Minibinder design against a deoxynucleotide monophosphate kinase

The target was deoxynucleotide monophosphate kinase from Rhodobacterales.

Target sequence: MDPKNNRPWAARCAADSKRPPRILVIGHGRHGKDTAAAMLAKATRGSFVSSSEFAAQKAVFPLVSDLYPDWKAAYADRANHRELWYHAIRAYNLRPGPTLTEQILADHDIYVGMRSRAEFERSRNLFDLVIWVDRSKVLPPEQGYSMELTVEDADWVLDNNRCLKQLEVQTVAVVLEYCW

Starting binder sequence: MSISVVIRLKFIIEEALEAGGGTFDAKELVELAEDLDDDELDDALELLFAFFSSTDEEELEEYFEEMREEE

The two are predicted to dock like this:
């Protein structure tokens, strides 16, 4: 079999000196950012990790390890402690070492769930593409102050107000346009 | 599967392959998808991911021919 006939898309991009695009996925809570990220990862042969789970392990749980049995317990309780999470993550990223964003992008291609304007402005140049996932026709936007980014910060808007198959077509279309 | 959908998808994929990423219009694919019913969406996604798995035009053409023969 001709090797070119068996190469996946990601391998062909690497042969052309391209790597999987570094993608930031943003949007309101429960609008489907993790779902969209999984679809994007599939289409690009890239990888992602939940930024909130990563932050739980690196930034938050070390501060409260005497109160929870493990990072998963702290993560499950995060909705009751939004200000703790906000400030812990900000403090972590002010350390003299690499930020959470830089650490995630060292091993993964897709970052999911950035909320801070300051972190976005500092990190924007690390990403090739910024995608907003919108489900506002089905679920209201979040109340309150925890989401500082808007749809205007994104290069692309994925419409997650229809079925999942429609969302997946859009993720493929974005990948085709970006990479071809 | 509708023959029209197969032909339109094949055309879109072939243009993307020839032009590279700079001339592909993602909105054309999204607009095509808006007119598809659930079964057509299943077929469209299967074709699109066969493309990503192979990027081999001969393999994609064989897949299209198999679908046409099943009609």

Nothing here was measured; all structures and outcomes are computed predictions.

Candidate 1. With F52R+D56T, the binder was predicted to bind more readily than the starting design. Binder F52, in helix 3, had rested against target A43, V172, V175, L176 and W180. In a shifted pose, the arginine lay against target W9 and R45, despite the latter's like charge, and hydrogen-bonded to the backbone of target K42. Binder T56 only grazed target P8, where D56 had made no steady contact. Neither edit could be credited alone, and both entered the running best.

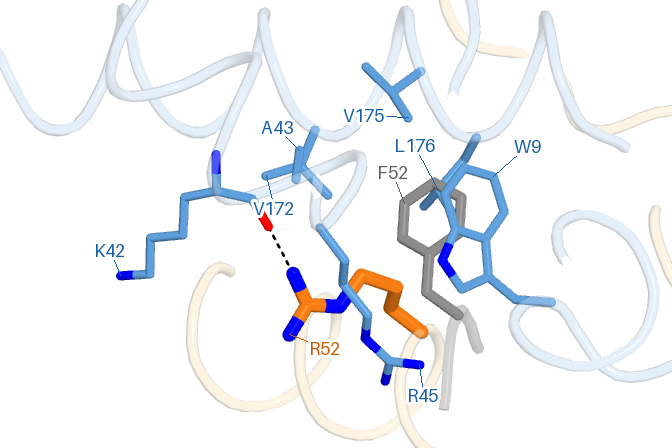
F52R near target W9, K42, R45 and L176, with the old side chain in gray, the new one in orange and target residues in blue. Only one of the repeated predictions is pictured each time, with dashes for its possible hydrogen bonds; some don't hold up in repeat predictions, and the text doesn't count them.

Candidate 2. The L45R+E57V variant's affinity was estimated to be far lower than that of the running best, and no reliable pose emerged. Binder L45, in helix 3, had nestled against target K165, E168 and V169, while E57, in helix 4, had hardly reached the target. Placing a positive charge in a packed site beside a lysine was the likelier cause, though the edits were not separated.

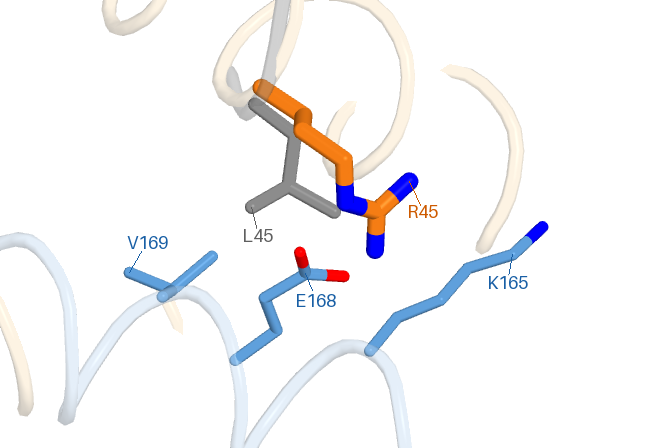
L45R, overlaid on the earlier pose, with target K165, E168 and V169.

Candidate 3. Judged against the running best, the D25Q+F49Q variant's predicted hold was far looser, and its position on the target was uncertain. Binder loop residue D25 had sat near the like-charged target E177, and F49, in helix 3, had covered target K42, E168 and V172. Losing the aromatic surface probably outweighed any relief of repulsion.

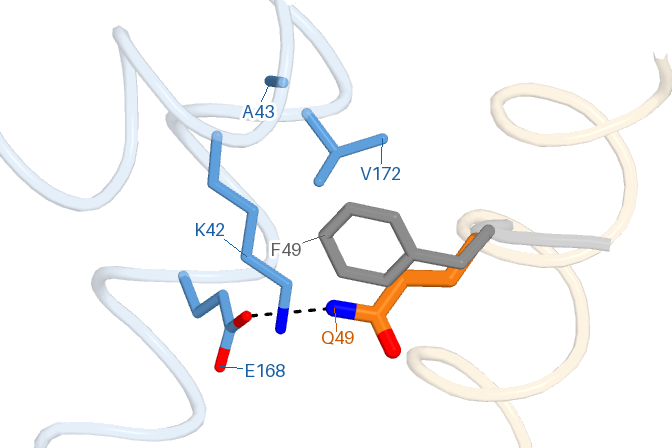
F49Q with target K42, A43, E168 and V172.

Candidate 4. The A33S variant, set against the running best, was modelled as a stronger binder. Binder A33, in helix 2, had touched target V169 and hydrogen-bonded through its backbone to target Q166. Serine kept the packing and bonded to Q166 through its side chain, suggesting that a small polar group suited this spot. Binder E34 also traded a backbone hydrogen bond to target R162 for packing and a salt bridge, while nearing the like-charged target D159. A33S was carried forward.

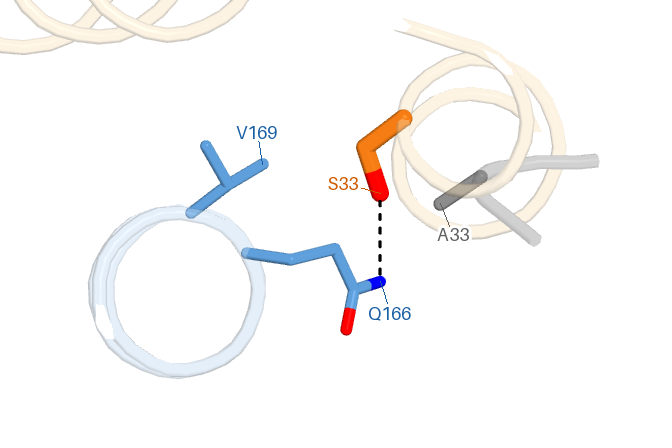
A33S with target Q166 and V169.

Candidate 5. For E28I+L41F, the predicted verdict was a greatly impaired binder, without a dependable pose. Binder E28 had made no lasting contact, whereas L41, in helix 3, had fitted against target K165 and Q166. The larger ring may have crowded that site, although an effect of isoleucine on helix 2 could not be excluded.

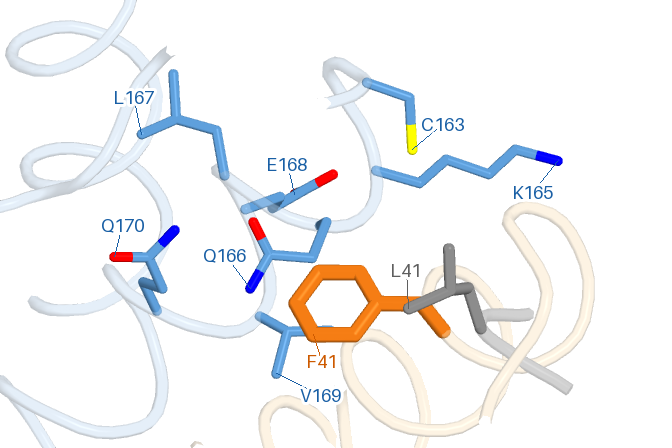
L41F, overlaid on the earlier pose, with target K165, Q166 and V169.

Candidate 6. Given A26N+E34K, the binder was expected to bind far less readily than the running best. In helix 2, binder A26 had tucked against target W156, A173 and E177, with a backbone hydrogen bond to E177; asparagine retained only A173. Binder K34 still touched target R162, but like charges replaced the salt bridge. Either loss could have contributed.

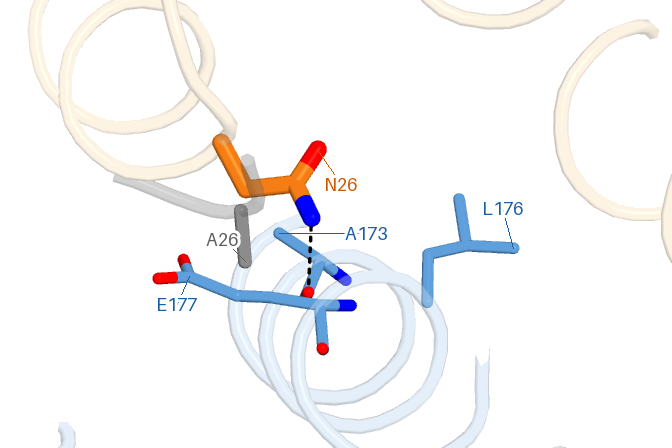
A26N with target A173, L176 and E177, the old binder overlaid on the new pose.

Candidate 7. The K27R variant's affinity was estimated to be close to that of the running best. Binder K27, in helix 2, had skimmed target W156 and E177, and arginine settled more fully against W156. Its flat guanidinium group often pairs well with aromatic rings, but brought no evident benefit here, and the edit was not kept.

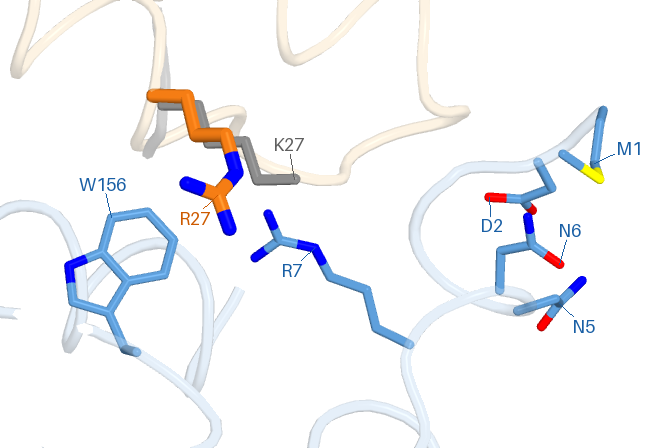
K27R with target W156 and N-terminal residues including M1 and N6.

Candidate 8. Compared with the running best, the V30Y variant's computed hold was looser. Binder V30, in helix 2, had leaned on target Q170. Tyrosine kept that contact and added packing and a hydrogen bond with target D159, but the pose moved. Accommodating the ring may have cost more than the new contacts returned.

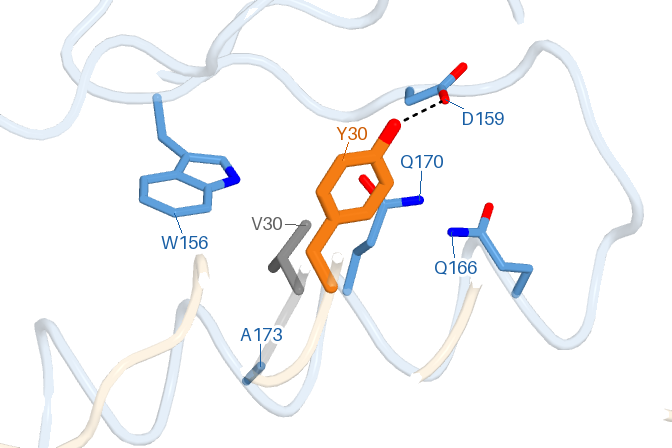
V30Y with target W156, D159 and Q170.

Candidate 9. The K27R+F51V variant, set against the running best, was predicted to be a roughly equivalent binder. Binder R27 again lay on target W156. In helix 3, the smaller V51 kept target L176 but lost W180, and binder R52 lost its bond to the backbone of target K42. These changes had little net effect, and neither edit was retained.

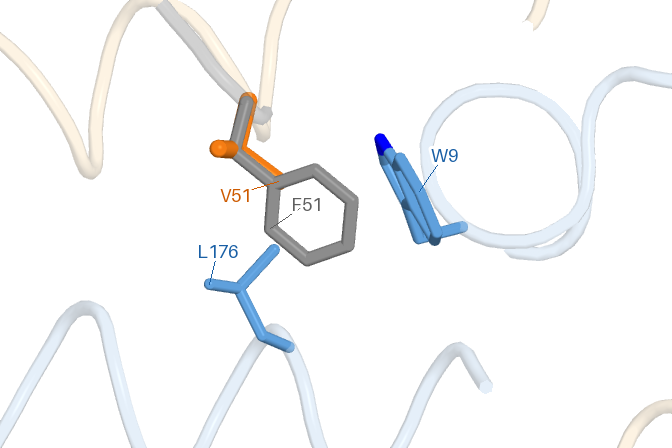
F51V with target W9 and L176, the old binder overlaid on the new pose.

Candidate 10. For S53D, the computed verdict was an improved binder. Binder S53, in helix 3, had hydrogen-bonded to target R45, and aspartate made this a salt bridge. The negative charge may also have eased repulsion between that arginine and binder R52. Elsewhere, binder G22 gained a backbone hydrogen bond to target W180 and binder L29 reached target V169, while R52 lost a bond to the backbone of target A43. S53D joined the running best.

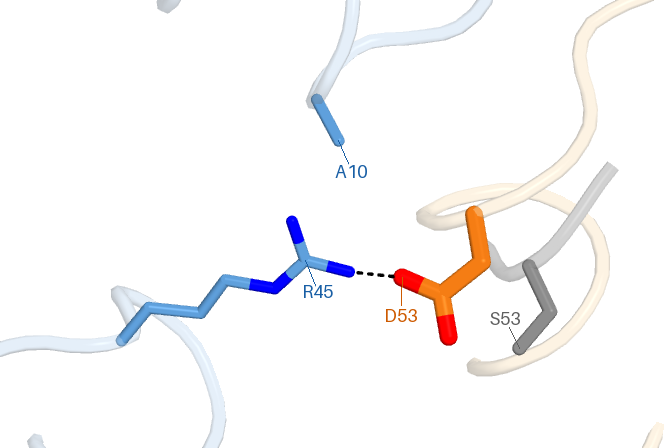
S53D with target A10 and R45, the old binder overlaid on the new pose.

Candidate 11. With A16L, the binder was predicted to bind less readily than the running best. Binder A16, in helix 1, had sat against target W180 and hydrogen-bonded to it through the backbone. Leucine merely brushed W180, and binder K27 lost its packing against target W156. The bulkier side chain probably prevented a close approach.

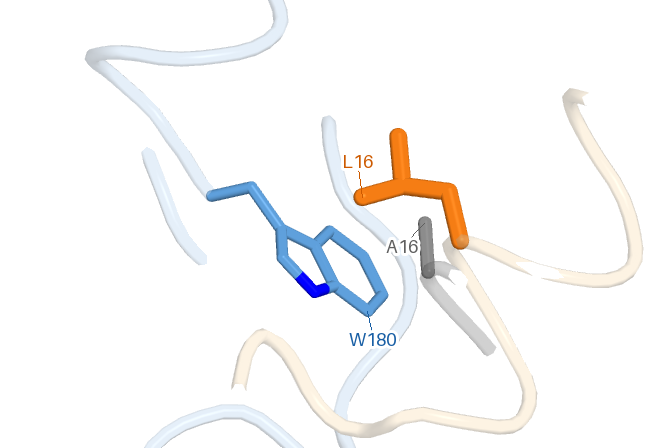
A16L with target W180.

Candidate 12. The T55D variant's affinity was estimated to be lower than that of the running best. Binder loop residue T55 had lightly touched target P8, and aspartate found no steady partner. Binder L29 also slipped off target V169. These small changes did not clearly explain the result.

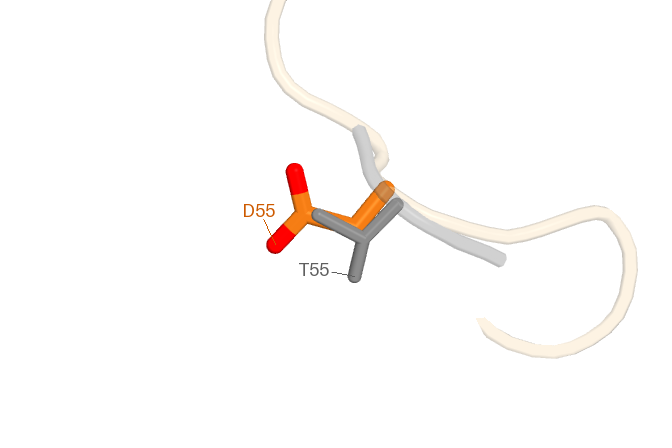
T55D, the old binder overlaid on the new pose, with no target residue near enough to draw.

Candidate 13. Judged against the running best, the E57A variant's modelled hold was looser. Binder E57 had only a glancing contact with target N6, and alanine had no steady one. Farther away, binder A16 and G22 lost their contacts with target W180, suggesting an indirect effect that the local contacts did not explain.

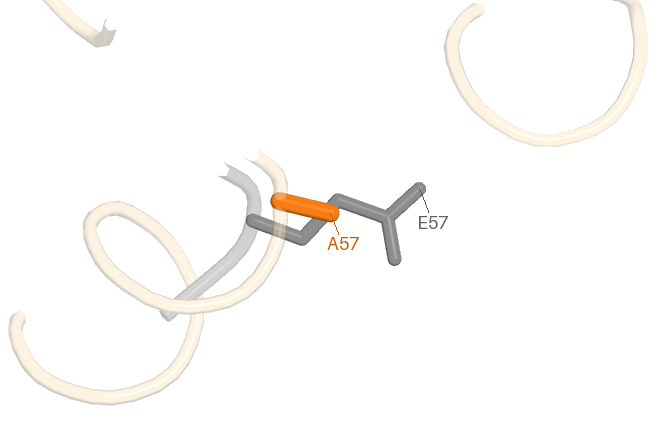
E57A, the old binder overlaid on the new pose, with no target residue in drawing range.

Candidate 14. The K27R variant, set against a running best that now carried S53D, was predicted to be a weaker binder. In this background, binder K27 already rested on target W156, whereas arginine only grazed W156 and E177. Binder L29 also lost target V169. The edit's effect apparently depended on the rest of the design, since it had been neutral earlier.

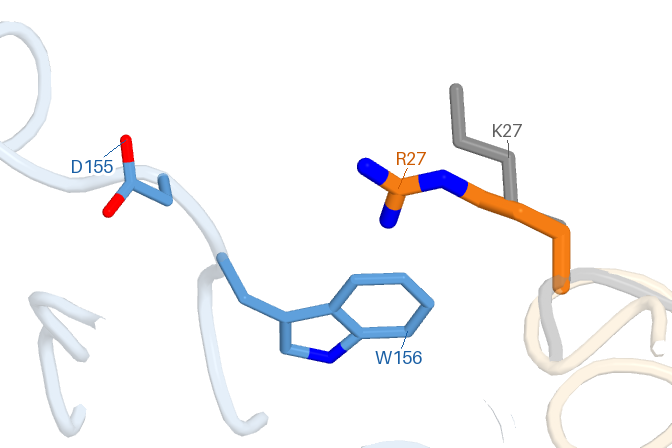
K27R with target D155 and W156.

Candidate 15. For F49Y, the predicted verdict was an impaired binder. Tyrosine preserved the phenylalanine's contacts with target K42, E168 and V172 and added a hydrogen bond to E168. However, binder L29 came away from target V169 and A173. The lost packing, or the cost of stripping water from the hydroxyl, may have exceeded the bond's value.

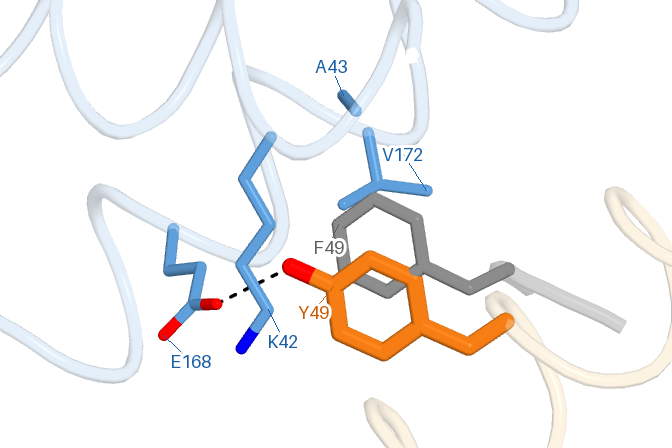
F49Y with target K42, E168 and V172, the old binder overlaid on the new pose.

Candidate 16. Given F51V alone, the binder was expected to bind less readily than the running best. Valine still reached target L176 and W180, but presumably covered them less fully than phenylalanine. Binder G22 lost its bond to target W180 and binder L29 lost target V169; new packing by binder L48 and R52 apparently did not compensate.

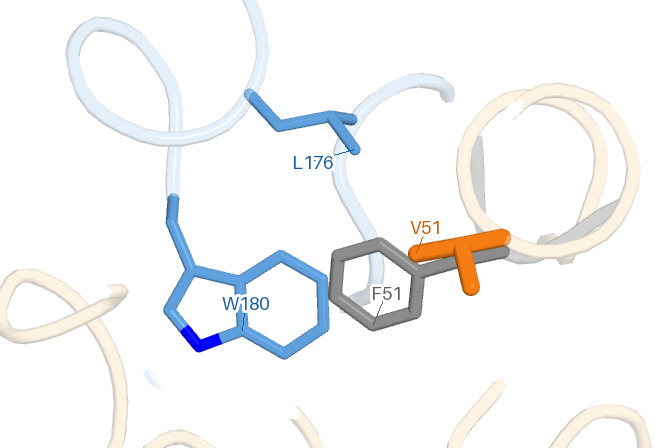
F51V with target L176 and W180.

The overall best was candidate 10, carrying F52R+D56T+A33S+S53D. It was predicted to bind far better than the starting design, with a confidently modelled interface.

Final binder sequence: MSISVVIRLKFIIEEALEAGGGTFDAKELVELSEDLDDDELDDALELLFAFRDSTTEEELEEYFEEMREEE

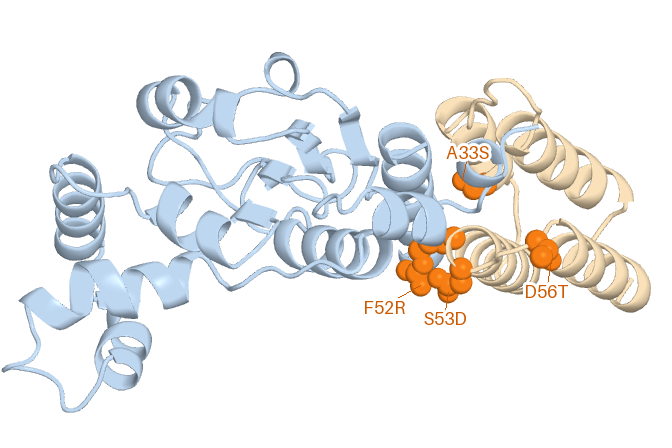
The final complex, with the target in pale blue, the binder in pale orange and side chains that differ from the start as orange spheres.

The predictions favored a nonpolar binder face along the target helix from K165 to E177, formed by F24, A26, L29, V30, L41, L45, L48, F49 and F51. Phenylalanine was preferred at binder positions 49 and 51, and small side chains at 16, 30 and probably 26. Around that face, they favored matched polar partners: binder S33 for target Q166, and acidic binder residues for the target's basic ones, with D53 at R45, E34 at R162, and the unedited D38 and D42 at K165. Binder R52 and T56 were supported only as a pair, while K27, T55 and E57 were best left alone.

The predictions argued against extra bulk at binder positions 16 and 30, and against tyrosine at 30 or 49 despite the added hydrogen bonds. Less certainly, because the evidence came from paired edits, they also disfavored asparagine at binder position 26, a ring at 41, glutamine at 49 and positive charge at 34 or 45.